# Reading an antibody interface on a recombinase domain

How does an antibody grip a surface that is both oily and charged? The target is a resolvase/invertase-type recombinase catalytic domain-containing protein from Bacillales, and its largely helical site mixes leucines and methionines with acidic and basic side chains. Covering the former is generally favorable, while taking water from the latter has a cost. Every structure and outcome here is a computed prediction, untested by experiment.

Target sequence: MKTEIRKVAIYARVSTEEQAKEGFSIAAQLQTLRQYAQIYNWEVFDEYVDEGISGKSVKGRPEMKRLIKDVENERFDAVLVWKISRLSRNMLETLMMLDKFEKYNVKFISYSENF

Starting antibody Fv: VH: EVQLVESGGGLIQPGGSLRLSCAASGLTISNKAMSWVRQAPGKGLEWVSVIFGSSFIFYADSVKGRFTISRDNSKNTLYLQMNSLRAEDTAVYYCARLSLSDASWGQGTLVTVSS VL: DIQMTQSPSSLSASVGDRVTITCQASQDLYLGPNWYQQKPGKAPKLLIYDSDKLQTGVPSRFSGSGSGTDFTFTISSLQPEDIATYYCQQFSGNHITFGQGTRLEIK

Predicted complex (target, then binder):
């Protein structure tokens, strides 16, 4: 039997370029996703946020790494994002992440693409 | 235990076509990233293609437009349709489960493209 | 796309030696790399996944480390059965790619 979704992780990301655009803020993504989780009565286990930092040498996505570790520890039932491109801009990387989520029986939910 | 068994290799003239099959057992391929990887005699490993779900299909540039990866979920079988074959496509072709958490490989099937 | 440059391309060492093989990625890796062992005439076998995690059933003399662009695969005490070609493999680019391989021999 499929496990019913009770706990979700919220992942949000914005690049430095996107930070300059209205409607792409981290706050807007989180607000929308929190409301979505509330509609379905899902508990938000944690929120994972990666922001572009102008002029910094910070590399990688530390919050995505933390999310992946929590997937491996089966801390929640689904990962919720605004749009699939928030997970990664690289479609092969996205494929590999979704493959890992499936291994640990974690659903992937994209608000914008409605799946 | 996972087994991947390739078939369909053989000798073909340049410009010809072959279809490789990979019968899987011990894992369900419909919800997994599944790849083809080839190895020319005496050479290293070269990834050819990956499929995950209905939407994630990627190819190496060297085969794009000539090779098509597919699967039949009811038979738990992965396919590689190879068209417009060239001498440089000569290799052992492996069916592979390549993931961030594990890997499985078949025994390989030899494809020889020669006049 | 991401190129994986393995060093050295071949290596001779004695039983008991510490063996180190490196992979350098042309860009930072977020995912992987995986490390594989391939013996002649056989399919590759996964030893290390996601940079530093040991696959079940693989002897503890094998290890991986590294981050960003620089990754290392180590055999702490070389055994005769470790004669093989070793490959690193990345998942972070537009294509899955392997290093060119390191052929390991016993002196």
């Amino acid at each position: 039997m499929k496990t019913e979704i009770r706990k979700v992780a919220i992942y949000a990301r914005v690049s430095t370029e996107e930070q300059a655009k209205e409607g792409f803020s981290i706050a807007a993504q989180l607000q929308t996703l929190r409301q979505y989780a509330q509609i379905y009565n899902w508990e938000v286990f944690d929120e994972y946020v990666d922001e572009g930092i102008s002029g910094k040498s910070v590399k990688g996505r530390p919050e995505m790494k933390r999310l992946i570790k929590d997937v491996e520890n089966e801390r929640f039932d689904a990962v919720l994002v605004w749009k699939i491109s928030r997970l990664s801009r690289n479609m092969l990387e996205t494929l590999m992440m979704l493959d890992k989520f499936e291994k640990y029986n974690v659903k992937f939910i994209s608000y914008s693409e409605n799946f | 235990e996972v087994q991947l068994v390739e078939s369909g290799g053989g000798l073909i003239q340049p410009g010809g076509s072959l279809r490789l099959s990979c019968a899987a057992s011990g894992l369900t391929i419909s919800n997994k990233a599944m790849s083809w990887v080839r190895q020319a005699p005496g050479k290293g490993l070269e990834w050819v293609s990956v499929i995950f779900g209905s939407s994630f299909i990627f190819y190496a540039d060297s085969v794009k437009g000539r090779f098509t990866i597919s699967r039949d979920n009811s038979k738990n079988t992965l396919y590689l349709q190879m068209n417009s074959l060239r001498a440089e496509d000569t290799a052992v072709y492996y069916c592979a489960r390549l993931s961030l958490s594990d890997a499985s490989w078949g025994q390989g099937t030899l494809v020889t493209v020669s006049s | 796309d991401i190129q994986m440059t393995q060093s050295p391309s071949s290596l001779s060492a004695s039983v008991g030696d510490r063996v180190t093989i490196t992979c350098q990625a042309s860009q930072d890796l977020y995912l992987g790399p995986n490390w594989y062992q391939q013996k002649p005439g056989k399919a590759p076998k996964l030893l290390i996944y996601d940079s530093d995690k040991l696959q079940t059933g693989v002897p503890s003399r094998f290890s991986g480390s590294g981050s960003g662009t620089d990754f290392t695969f180590t055999i702490s005490s070389l055994q005769p059965e470790d004669i093989a070609t070793y490959y690193c493999q990345q998942f972070s680019g537009n294509h899955i790619t392997f290093g060119q391989g390191t052929r390991l021999e016993i002196k």

HC and LC mark the antibody's heavy and light chains, and residues without either prefix belong to the target. Numbering runs sequentially along each chain. Each design mutates the reference, meaning the best design so far, and is compared with it.

## LC Tyr30Ile

Is the LC Tyr30Ile design predicted to bind more or less avidly than the reference? About equally. In CDR-L1, tyrosine rests against target Arg61 and Lys65, and isoleucine keeps both neighbors while adding Gly60. A branched hydrocarbon seems able to stand in for the ring, but the reference stays.

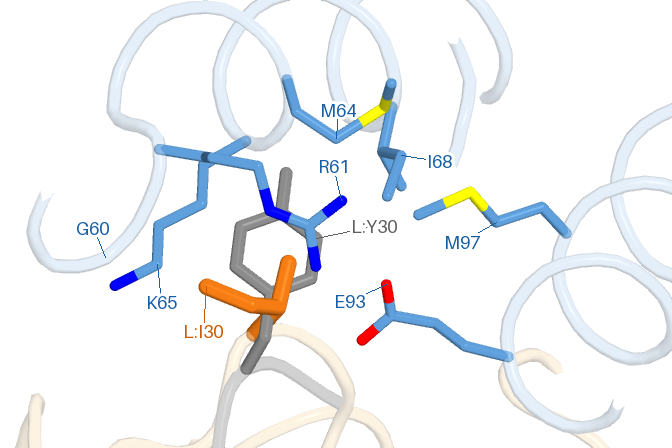
LC Tyr30Ile, with the old side chain gray, the new one orange, and target residues including Gly60, Arg61 and Lys65 blue. Each close-up shows one of several predicted models, with close polar atoms joined by dashes; the text counts only contacts that most of the models share.

## HC Asp102Glu

Does HC Asp102Glu make the antibody stick better? No, predicted binding stays roughly where it was. Neither acid makes a lasting target contact from this CDR-H3 position, so the extra methylene apparently has nothing to offer. Aspartate remains.

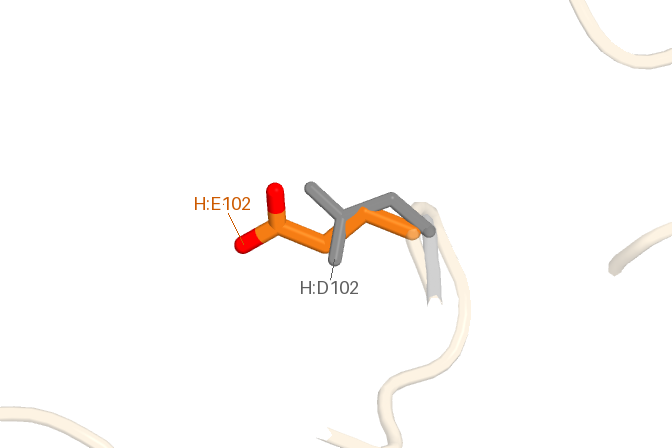
HC Asp102Glu, with the old binder laid onto the new pose and no target residue near enough to draw.

## LC Asp28Leu

Does LC Asp28Leu hurt binding? No, it is essentially neutral in the prediction. This CDR-L1 aspartate lies against target Lys59, whereas leucine meets Val58. One contact appears to replace another of similar worth, and the reference is unchanged.

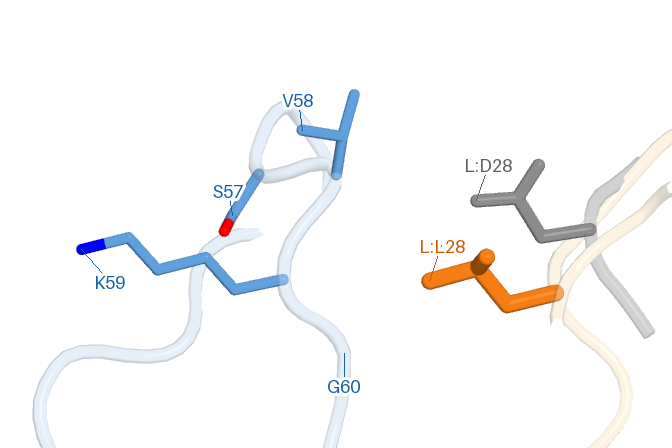
LC Asp28Leu beside target Ser57, Val58, Lys59 and Gly60.

## LC Ser92Asn

Should we expect a tighter or looser hold from LC Ser92Asn? The computed hold is much the same. Serine in CDR-L3 only grazes target Asn90 and Glu93, and asparagine grazes Glu93 alone. Such marginal contacts probably leave little to gain or lose, and serine stays.

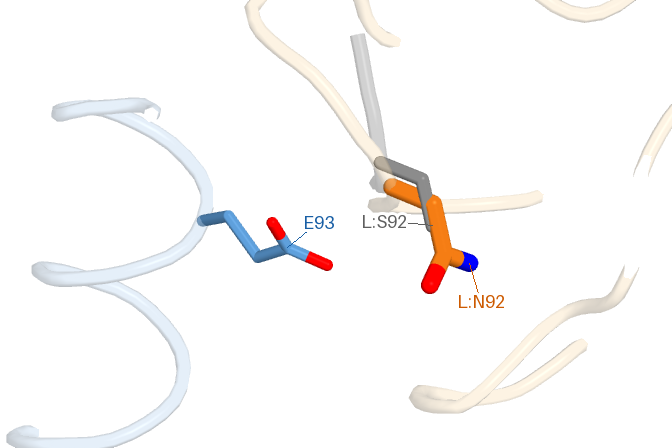
LC Ser92Asn near target Glu93.

## HC Val50Asn

Does HC Val50Asn improve the grip? No, it makes predicted binding worse. Valine in CDR-H2 brushes target Leu92, while asparagine brushes both Leu92 and Met96. A plausible reason for the loss is that the amide gives up water beside greasy groups that offer little hydrogen bonding in return. We keep valine.

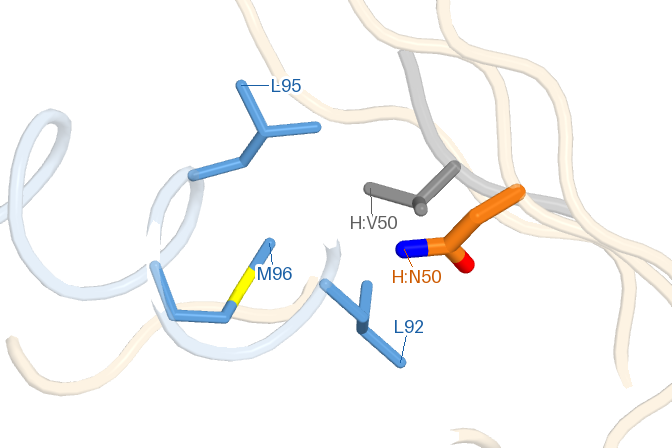
HC Val50Asn with target Leu92, Leu95 and Met96.

## HC Phe52Gly

Would binding suffer with HC Phe52Gly? No, the modelled effect is about neutral. The CDR-H2 ring sits against target Leu95, which glycine scarcely reaches, and LC Tyr30 also loses its contact with Lys65. The contacts do not explain why these losses cost so little. Phenylalanine stays in the reference.

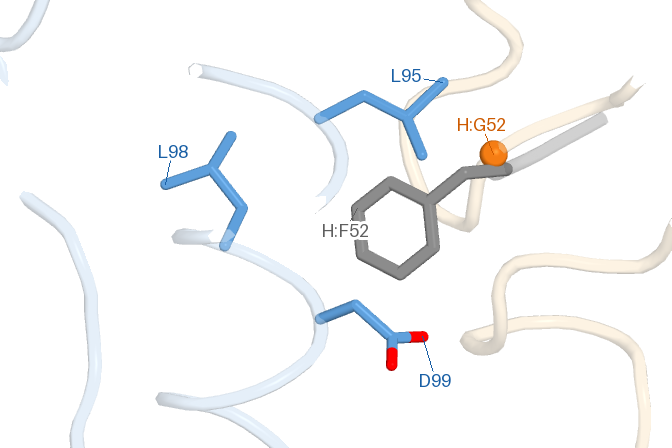
HC Phe52Gly facing target Leu95, Leu98 and Asp99.

## LC Asn94Ile

Does the LC Asn94Ile design bind more or less avidly? Less avidly, by prediction. Both side chains skim target Asn90 and Leu92 from CDR-L3, so the contacts give no clear explanation. Asparagine may suit the loop's shape better than a beta-branched residue does. The mutation is dropped.

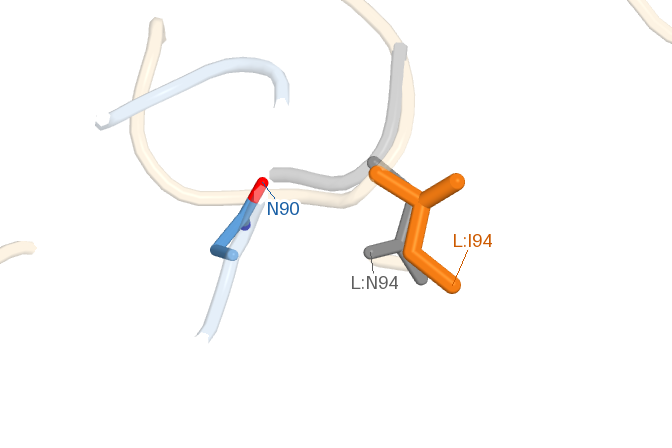
LC Asn94Ile near target Asn90.

## LC Leu31Phe

Does LC Leu31Phe help the antibody stick? Yes, it improves predicted binding. Like leucine, the CDR-L1 phenylalanine lies against target Glu93 and Met97, and its broader ring may fill that space better.

There are changes farther away as well. HC Ser101 goes from simple contact with Lys103 to a hydrogen bond, and LC Asp50 no longer sits close to the similarly charged Glu72. Either could contribute. This design becomes the reference.

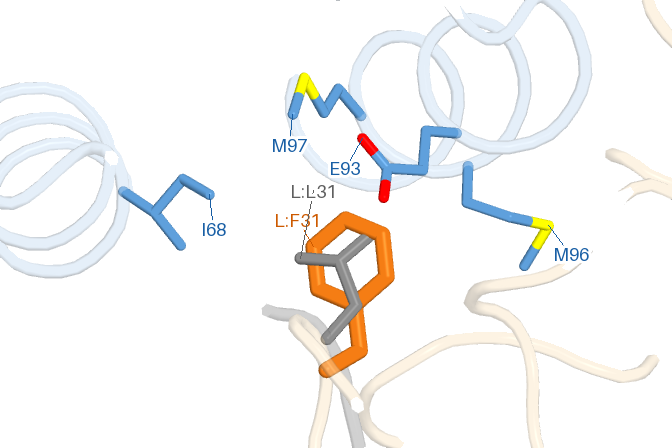
LC Leu31Phe among target Ile68, Glu93, Met96 and Met97.

## HC Ser101Glu

Before we order HC Ser101Glu, does it harm binding? No, it is predicted to help. The CDR-H3 serine offers a hydrogen bond to target Lys103. Glutamate forms salt bridges with Lys100 and Lys103, lies along Lys103 and Tyr104, and hydrogen bonds to Tyr104. Its reach and charge seem to suit the lysines well enough to outweigh an unfavorable approach to Glu72.

Elsewhere, LC Gly93 gains a backbone hydrogen bond to Asn90, and LC Ile96 settles against Leu92. The reference now carries LC Leu31Phe + HC Ser101Glu.

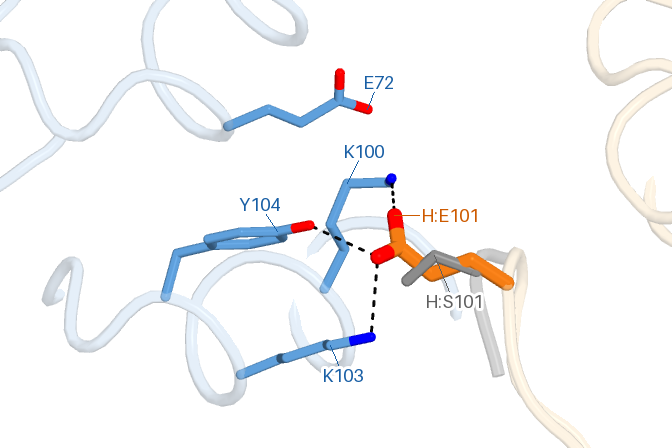
HC Ser101Glu with target Glu72, Lys100, Lys103 and Tyr104.

## HC Phe52Gln

Is binding stronger or weaker with HC Phe52Gln? It is computed to be weaker. In the present reference, this CDR-H2 ring spans target Leu95, Leu98 and Asp99, while glutamine retains only Leu95.

Since glycine is tolerated in the starting design, losing the ring cannot be the whole account. An amide beside leucine may cost more than an empty space, or the ring may matter more now that its contacts are broader. Phenylalanine is retained.

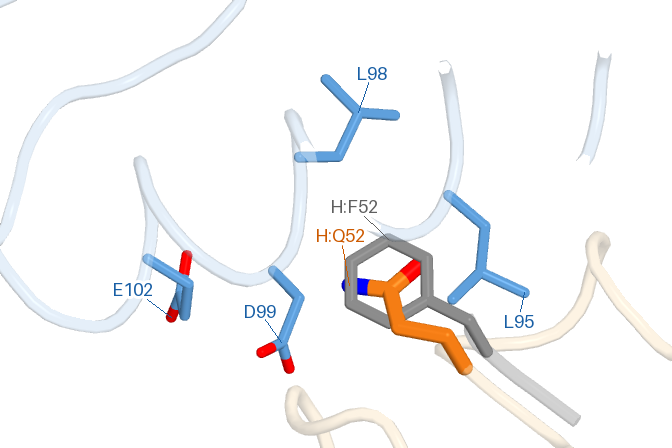
HC Phe52Gln beside target Leu95, Leu98, Asp99 and Glu102.

## HC Ser54Asn

Does HC Ser54Asn tighten the association? No, modelled binding hardly moves. Serine in CDR-H2 has no persistent target partner, and asparagine only just reaches Leu95. That seems too glancing to matter, and the reference stands.

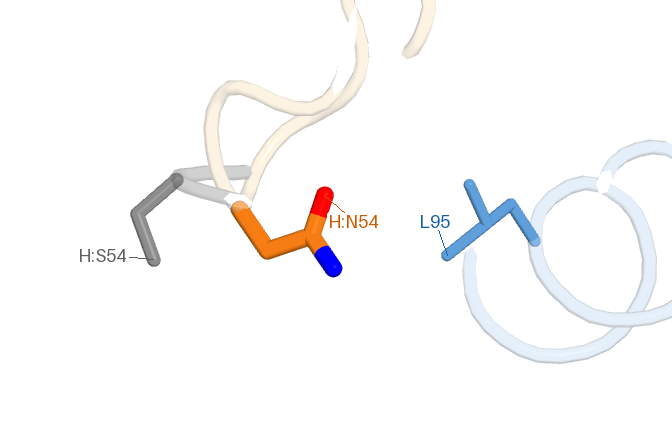
HC Ser54Asn near target Leu95.

## HC Phe56Ser

Is there a penalty for HC Phe56Ser? No, essentially none is predicted. This CDR-H2 ring covers target Met91, Thr94, Leu95 and Leu98, whereas serine merely grazes Leu95. HC Val50 also loses Leu95, and HC Phe52 loses Leu98 and Asp99.

In exchange, HC Phe52 meets Met96 and LC Asn94 hydrogen bonds to Asn90. These gains may compensate, though the contacts do not fully explain the tie. The mutation is not carried forward.

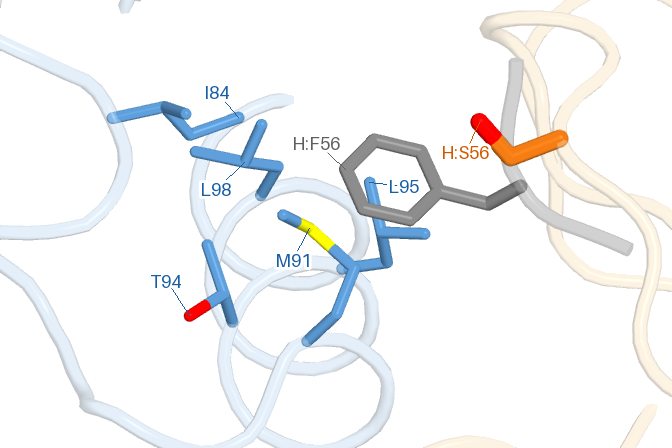
HC Phe56Ser with target Ile84, Met91, Thr94, Leu95 and Leu98.

## HC Ile57Thr

Will the HC Ile57Thr design hold on more or less avidly? About equally, the prediction says. Neither residue steadily engages the target from this CDR-H2 position. HC Phe56 loses contact with Thr94 and HC Glu101 fits less closely against Lys103, apparently at little cost. Isoleucine stays.

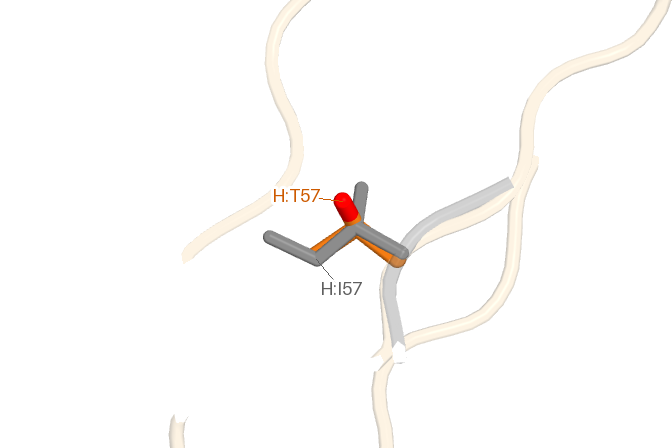
HC Ile57Thr, with no target residue close enough to draw.

## LC Phe91Leu

Does LC Phe91Leu make for better binding? No, predicted affinity is roughly unchanged. Both CDR-L3 side chains press against target Met96, and with leucine present, LC Ile96 reaches that methionine too. A smaller hydrophobic group appears sufficient, but the reference keeps its ring.

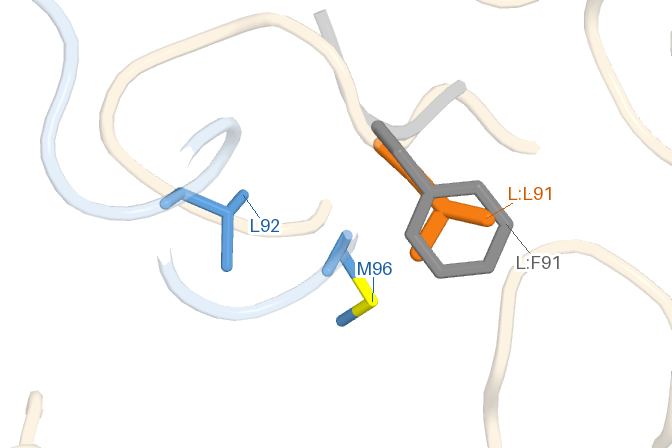
LC Phe91Leu beside target Leu92 and Met96.

## HC Glu101His

Does HC Glu101His hurt? Yes, predicted binding suffers greatly. Glutamate's salt bridges from CDR-H3 to target Lys100 and Lys103 disappear, as does its hydrogen bond to Tyr104. Histidine instead touches and hydrogen bonds to Asp99, and the antibody shifts on the target. HC Ala33 loses its contact and backbone hydrogen bond with Asp99, and HC Val50 loses Leu95.

Relief from the nearby Glu72 evidently does not compensate. Serine also lacks a negative charge, so histidine's bulk and the altered pose may add to the cost of losing the salt bridges. Glutamate stays.

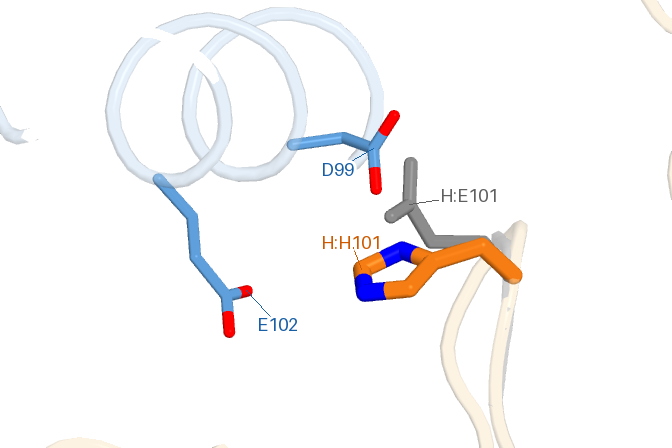
HC Glu101His with target Asp99 and Glu102, the old binder laid onto the new pose.

## What does this target want from a binder?

The best design is LC Leu31Phe + HC Ser101Glu. It is predicted to bind far better than the start, with moderate confidence in its modelled interface.

Final sequence: VH: EVQLVESGGGLIQPGGSLRLSCAASGLTISNKAMSWVRQAPGKGLEWVSVIFGSSFIFYADSVKGRFTISRDNSKNTLYLQMNSLRAEDTAVYYCARLSLEDASWGQGTLVTVSS VL: DIQMTQSPSSLSASVGDRVTITCQASQDLYFGPNWYQQKPGKAPKLLIYDSDKLQTGVPSRFSGSGSGTDFTFTISSLQPEDIATYYCQQFSGNHITFGQGTRLEIK

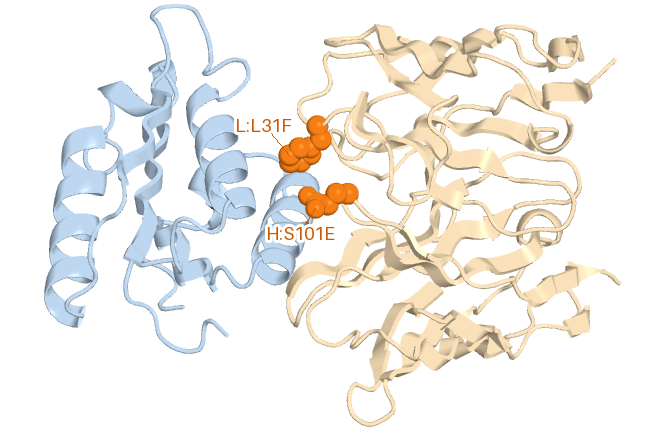
The whole final complex, with the target pale blue, the binder pale orange, and the side chains of LC Leu31Phe + HC Ser101Glu as orange spheres.

The predictions most clearly favor glutamate at HC 101, reaching target Lys100, Lys103 and Tyr104, and phenylalanine at LC 31, against Ile68, Glu93 and Met97. HC Arg97 pairs with Asp99, HC Phe58 covers Met91, Leu92 and Leu95, and HC Leu100 meets Met96 and Lys100, although no design tests those positions.

Hydrophobic side chains suit LC 30 and LC 91, but neither appears to need a ring, and even the extensive contacts of HC Phe56 seem replaceable. The predictions argue against amides at HC 50 and HC 52 beside the target's leucines, isoleucine at LC 94, and above all histidine at HC 101. They favor a binder that meets the oily helical face with nonpolar groups and answers the neighboring lysines with a well-placed negative charge.